Student: The target is a response regulator from Verrucomicrobiota: MRVLVADDDRDMAAALADCVQACGHEVVDTVTSGGLAVIQSFARHAPDAVLLDILMPRCNGLTVCHALLSRAPKTRVIFISGSVDRVHPFVESCGSVACLSKPVSLIELRAALDAPAE

The starting design is an 86-residue minibinder: QESLEELIERARSLAYQAAMELAEKGGVDMRDIAKAFRKIFKKFGLNDEPIEKVVKSSKSAEELFDRLLDELEDRVERRYLRERRQ

Structure prediction before any mutation:
């Protein structure tokens, strides 16, 4: 899969990118600056999946996710969160959305990226 | 009846949807962002006079978007609170 990584922490974004590559997938961009940058990168690269920090400053990950899925509903969105409990209601309303807890394990990331498309 | 949180989320959603539309058409420049926010301000019954000032003081499309979104949320909140006092 072609994967966009969005996390404001540059070390975390780099670590997630390394994990994506270790899973056998391509990182098309890493975005650290905010929601507009995520949207611009998405439009430019047309990724298959987005790893998105739910609490990224100036991004509002849930709102960005809604915008992406409204235009490209088959895109896989994987939220990266320090608290999985706080995203469950939104995630359950969206069949192509998953959530992973920080610190992200390679096993969990691989499972999320390799899951069959619906 | 829409809560303040729901109203602010709807405003945010309109802003990001507009940004997505612009990005798909070849890019997000400051003029297009300002135009999109004028339409959103109108939808919420807000005076769009502050937008020009923010445009003139912003150095990039990302800065402008972030600042106009902050302005939008603030004015939506102020209007909501004003209306509840009456």
């Amino acid at each position: 899969m072609r994967v966009l990584v969005a996390d404001d922490d540059r070390d975390m974004a780099a670590a997630l990118a390394d994990c994506v590559q270790a899973c056998g997938h391509e990182v098309v961009d890493t975005v650290t600056s905010g929601g507009l940058a995520v949207i611009q990168s998405f439009a430019r690269h047309a990724p298959d999946a987005v790893l998105l920090d739910i609490l990224m400053p100036r991004c509002n990950g849930l709102t960005v996710c809604h915008a992406l899925l409204s235009r490209a509903p088959k895109t896989r969105v994987i939220f990266i969160s320090g608290s999985v409990d706080r995203v469950h209601p939104f995630v359950e309303s969206c069949g192509s959305v998953a959530c992973l807890s920080k610190p992200v394990s390679l096993i969990e990331l691989r499972a999320a990226l390799d899951a069959p498309a619906e | 009846q829409e809560s303040l949180e729901e109203l602010i989320e709807r405003a945010r959603s309109l802003a990001y949807q507009a940004a997505m539309e612009l990005a798909e058409k070849g890019g997000v420049d400051m003029r297009d962002i300002a135009k999109a926010f004028r339409k959103i301000f109108k939808k919420f019954g807000l005076n769009d006079e502050p937008i020009e000032k923010v445009v003139k003081s912003s150095k990039s499309a990302e800065e402008l978007f972030d600042r106009l979104l902050d302005e939008l949320e603030d004015r939506v909140e102020r209007r909501y609170l004003r209306e509840r006092r009456q």

How does it sit?

Tutor: All structures and binding changes here are computed, with no measurement to confirm them. The binder's first helix lays Tyr16, Ala19 and Met20 across a largely hydrophobic patch around target Ile39, flanked by Glu9 at target Thr63 and Glu24 at target Arg71. Binder Val28, in a loop, joins Glu62 and Phe65 of the fourth helix against target Leu36, while binder Asp66 pairs with target Arg58.

Student: The first variant changes binder Glu9 to Lys, Tyr16 to Trp, Glu21 to Asp and Glu62 to Phe. Glu9 hydrogen-bonds to target Thr63, and Tyr16 to the backbone of target Arg58 and Cys59. Glu21 has no steady partner, and Glu62 touches target Leu36. Where does it stand relative to the start?

Tutor: Far behind in predicted binding. Trp16 and Phe62 make broad contact and Asp21 pairs with target Arg71, but the hydrogen bonds from positions 9 and 16 vanish. That loss may outweigh the gains, though no single mutation can be blamed.

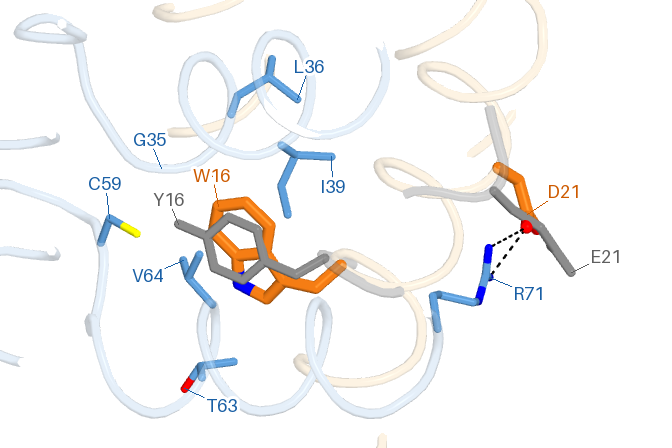
Tyr16 to Trp and Glu21 to Asp, old side chains gray and new ones orange, with target residues including Ile39, Thr63 and Arg71 in blue. Here and below, any dashes link polar atoms that lie close in one sampled model; some don't hold up in repeat predictions, and the text doesn't count them.

Student: Next come Glu9 to Tyr, Ser13 to His, Met20 to Trp and Phe65 to Val. Glu9 bonds to target Thr63, which Ser13 grazes; Met20 meets target Ile39, Phe42, Leu68 and Arg71; Phe65 covers target Leu36. Stronger or weaker?

Tutor: Much weaker, by prediction. The binder cannot be placed reliably, so there are no contacts to explain why.

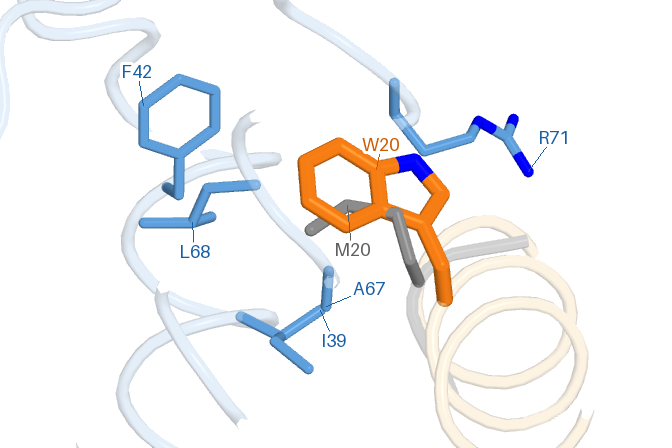
Met20 to Trp, with target Ile39, Phe42, Leu68 and Arg71.

Student: Binder Ala19 rests against target Ile39. Does Ala19 to Tyr leave binding unchanged?

Tutor: No, predicted binding goes down. Tyr19 touches target Leu36, Ile39 and Gln40, hydrogen-bonding to the last, but binder Val28 loses its hold on Leu36 and Gln40. The ring probably displaces that loop.

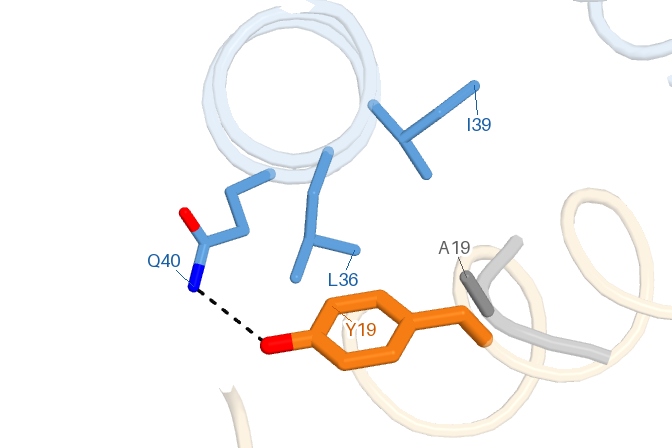
Ala19 to Tyr, with target Leu36, Ile39 and Gln40.

Student: Binder Ser13 only brushes target Thr63. If Ser13 to Leu were built, would it beat the running best?

Tutor: Most likely, yes, according to the prediction, and it is carried forward. Leu13 lies against target Thr63, His66 and Ala67, and binder Arg12 now reaches Thr63 too. Leucine seems to bury surface that small, polar serine leaves open.

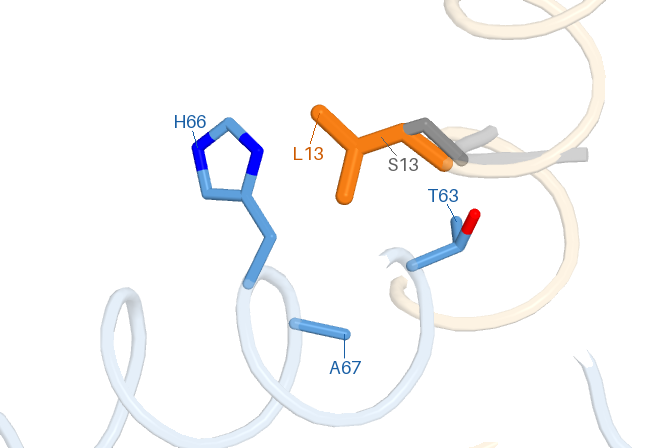
Ser13 to Leu, with target Thr63, His66 and Ala67.

Student: Further along that helix, Ala23 skims target Ile39, Gln40 and Ala43. What verdict would you give Ala23 to Leu?

Tutor: Unfavourable; computed binding drops sharply. Leu23 contacts all three, but binder Met20 loses target Phe42 and binder Val28 loses target Leu36. Bulk in this narrow gap may wedge the surfaces apart.

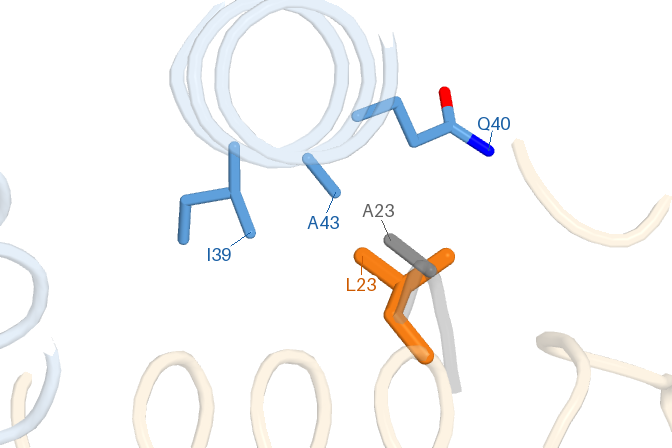
Ala23 to Leu, with target Ile39, Gln40 and Ala43.

Student: Binder Met20 sits among target Ile39, Phe42, Leu68 and Arg71. Where does Met20 to Leu stand?

Tutor: Ahead in predicted binding, so it becomes the running best. Leu20 keeps those partners except Phe42. The contacts don't explain the gain, though leucine has less flexibility to surrender on binding.

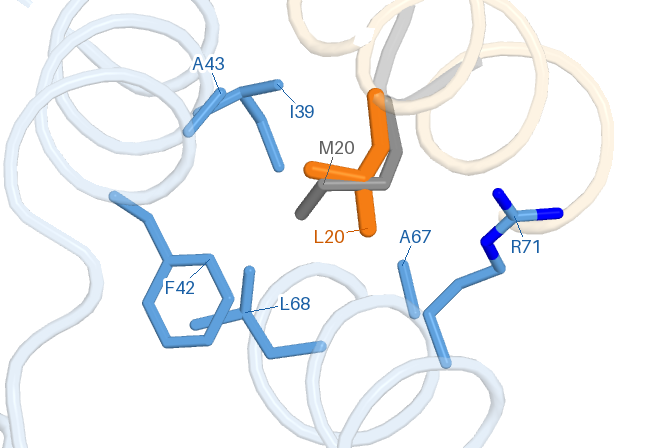
Met20 to Leu, with target Ile39, Phe42, Leu68 and Arg71.

Student: Asn47, in a binder loop, has no lasting target contact. Is Asn47 to Asp stronger or weaker?

Tutor: Neither; it is modelled as about equal and isn't kept. Asp47 also lacks a partner, which probably makes its charge unimportant.

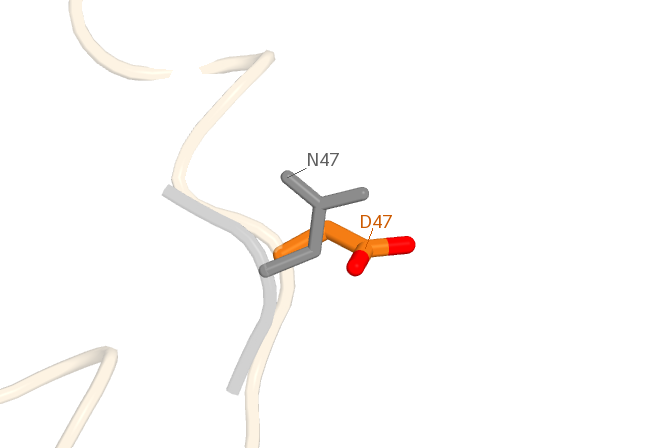
Asn47 to Asp, with no target residue near enough to draw.

Student: Binder Glu24 forms a salt bridge with target Arg71. Does Glu24 to Met leave binding unchanged?

Tutor: Yes, essentially unchanged in the prediction, so Glu24 stays. Met24 leans on target Ala43 and Arg71, perhaps making up for the lost charge pair with nonpolar contact.

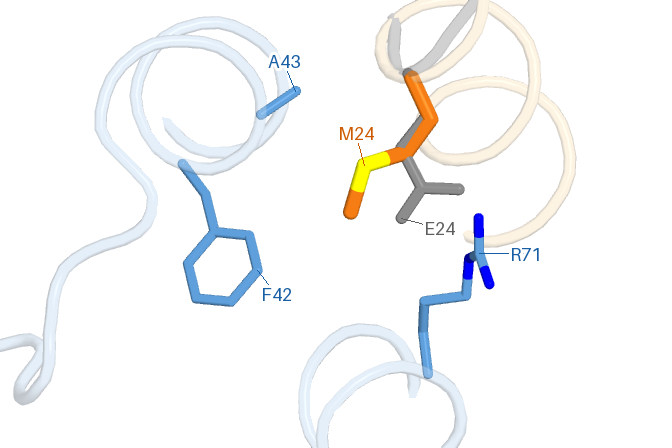
Glu24 to Met, with target Phe42, Ala43 and Arg71.

Student: Binder Leu20 touches target Ile39, Leu68 and Arg71. Would Leu20 to Arg beat the running best?

Tutor: Probably not; it is expected to fall far short. Arg20 hydrogen-bonds to the backbone of target Ala67, but loses Leu68 and brings positive charge close to Arg71. Repulsion and the cost of burying a charge are plausible causes.

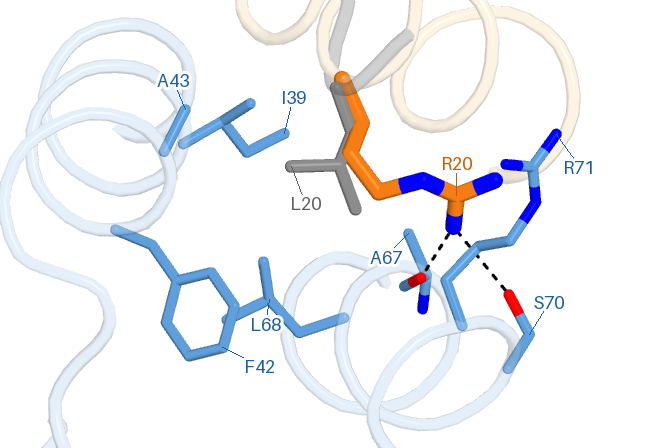
Leu20 to Arg, with target Ile39, Ala67, Leu68 and Arg71.

Student: Binder Leu13 covers target Thr63, His66 and Ala67. Your verdict on Leu13 to Asn?

Tutor: Unfavourable; predicted binding falls steeply. Asn13 hardly reaches those residues, while binder Gln17 and Glu21 lose their links to target Ser70 and Arg71. Like serine, asparagine seems too polar to fill this spot well.

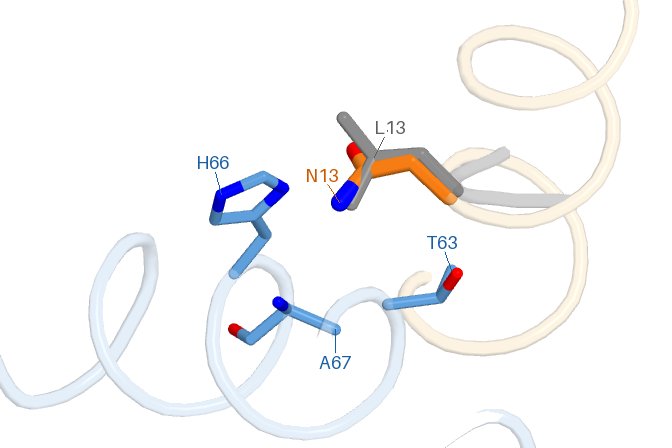
Leu13 to Asn, with target Thr63, His66 and Ala67.

Student: In the running best, then, Glu21 has a salt bridge to target Arg71. Where does Glu21 to Gln stand?

Tutor: Level, as computed, and it isn't kept. Gln21 makes no steady contact, suggesting the bridge adds little, as is common where water competes for the charges.

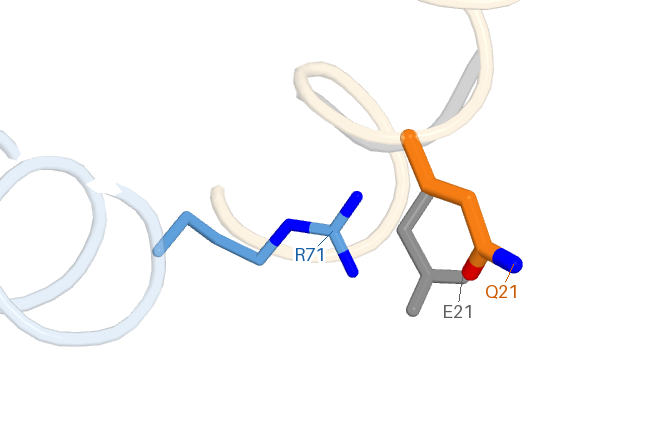
Glu21 to Gln, with target Arg71.

Student: Now Arg12 to Leu, Leu20 to Ile, Glu21 to Leu and Phe65 to His come together. Arg12 touches target Asn60 and Thr63; Leu20, target Ile39, Leu68 and Arg71; Glu21, that same arginine; and Phe65, target Leu36. Stronger or weaker?

Tutor: Far weaker in the prediction. Leu12 and Leu21 only graze the target, Ile20 adds target Ala67, and His65 stays on Leu36. Looser flanking contacts, isoleucine's different branching or histidine's polarity could each contribute.

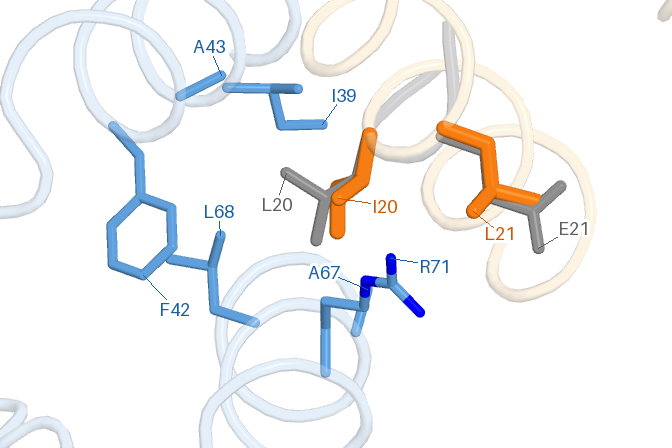
Leu20 to Ile and Glu21 to Leu, with target Ile39, Ala67, Leu68 and Arg71.

Student: Another variant combines Gln1 to Ser, Gln17 to Lys, Phe65 to Trp and Arg79 to Lys. Gln17 touches target Ala67 and hydrogen-bonds to target Ser70, Phe65 meets target Leu36, and the others have no steady partners. Is binding unchanged?

Tutor: No, predicted binding goes up, and all four are carried forward. Lys17 keeps Ala67 but loses the Ser70 bond, and Trp65 covers Leu36. Binder Tyr16 gains contact with target Ile39 and shifts its hydrogen bonding from target Asn60's backbone to that residue's side chain and the backbone of target Cys59. Binder Glu21 loses its bridge. The larger ring or the reseated tyrosine may help, but no mutation is isolated.

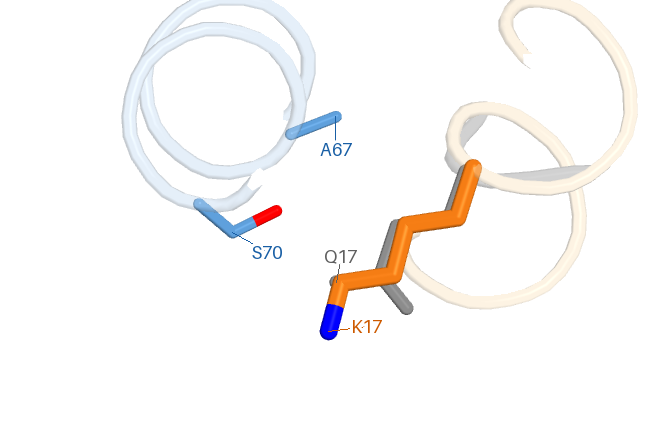
Gln17 to Lys, with target Ala67 and Ser70.

Student: Arg75, on the binder's fourth helix, holds nothing on the target. Would Arg75 to Ala beat the running best?

Tutor: Probably not; they are predicted to be even, so Arg75 stays. Ala75 has no partner either, which fits a position outside the interface.

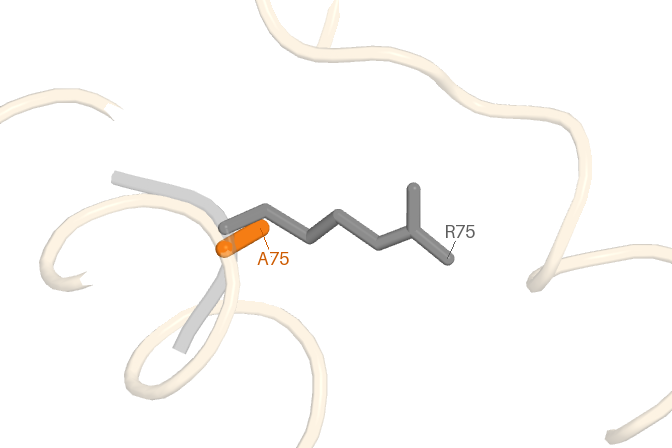
Arg75 to Ala, with no target residue close enough to show.

Student: Take Glu9 to Asp, Arg12 to Gln, Tyr16 to Phe and Glu62 to Asp. Glu9 bonds to target Thr63, which Arg12 touches; Tyr16 bonds to target Cys59 and Asn60; Glu62 now bonds to target Ser33. Your verdict?

Tutor: Unfavourable; modelled binding goes far down. Gln12 gains a hydrogen bond to Thr63, but the shorter aspartates scarcely reach the target. Phe16 keeps most ring contacts yet lacks the hydroxyl for bonding. The lost hydrogen bonds probably matter, though their shares can't be separated.

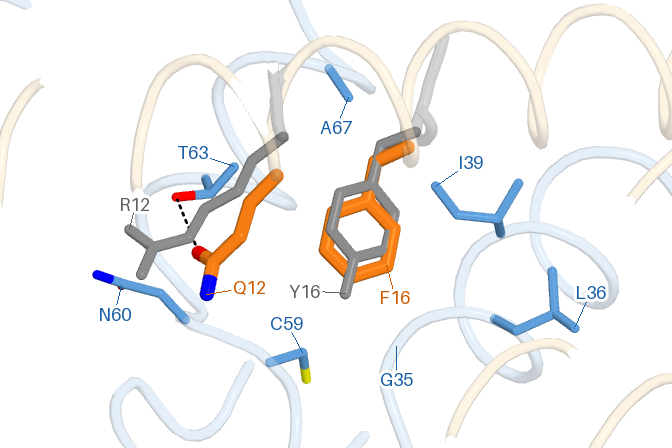
Tyr16 to Phe and Arg12 to Gln, with target Ile39, Cys59, Asn60 and Thr63.

Student: Lys56, on the binder's third helix, has no stable target contact. Where does Lys56 to Arg stand?

Tutor: Level in predicted binding, so it isn't adopted. Arg56 keeps the charge and finds no partner, so the target presumably feels little difference.

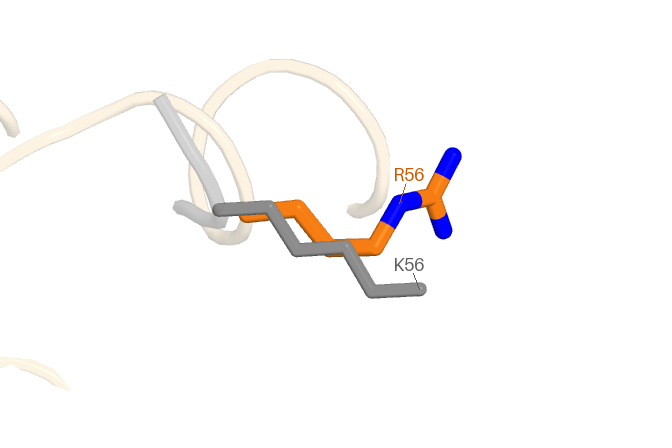
Lys56 to Arg, with no target residue within drawing range.

Student: Which design is best overall?

Tutor: The one carrying Gln1 to Ser, Ser13 to Leu, Gln17 to Lys, Met20 to Leu, Phe65 to Trp and Arg79 to Lys: SESLEELIERARLLAYKAALELAEKGGVDMRDIAKAFRKIFKKFGLNDEPIEKVVKSSKSAEELWDRLLDELEDRVERKYLRERRQ

It is predicted to bind far better than the start, with a confidently modelled interface.

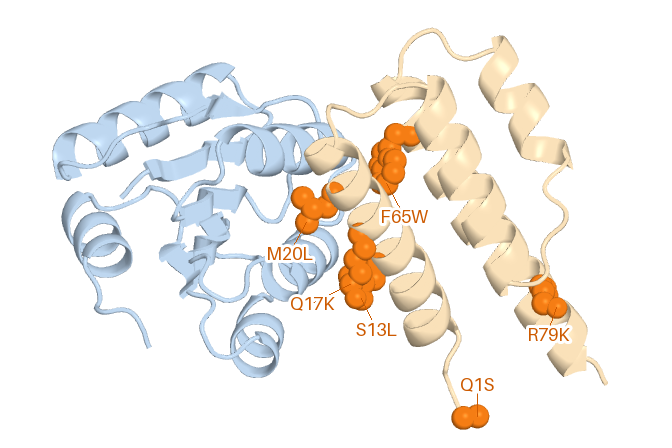
The whole final complex, target pale blue and binder pale orange, with side chains that differ from the start as orange spheres.

Student: What does this target want from a binder?

Tutor: The predictions favour leucine at binder position 13, against target Thr63, His66 and Ala67, and at 20, against target Ile39, Leu68 and Arg71. Between them, binder Tyr16 supplies both a ring and a hydrogen-bonding hydroxyl. Binder Trp65 covers target Leu36, while binder Glu9 and Glu62 reach polar partners, though evidence for these four comes only from combined mutations. Binder Val28 and Asp66 complete the rim but are never varied, and position 21 tolerates glutamine, as 24 does methionine.

The predictions disfavour bulky replacements for binder Ala19 and Ala23, small polar residues at 13, and positive charge at 20. They favour filling open surface only where the neighbouring contacts can stay in place.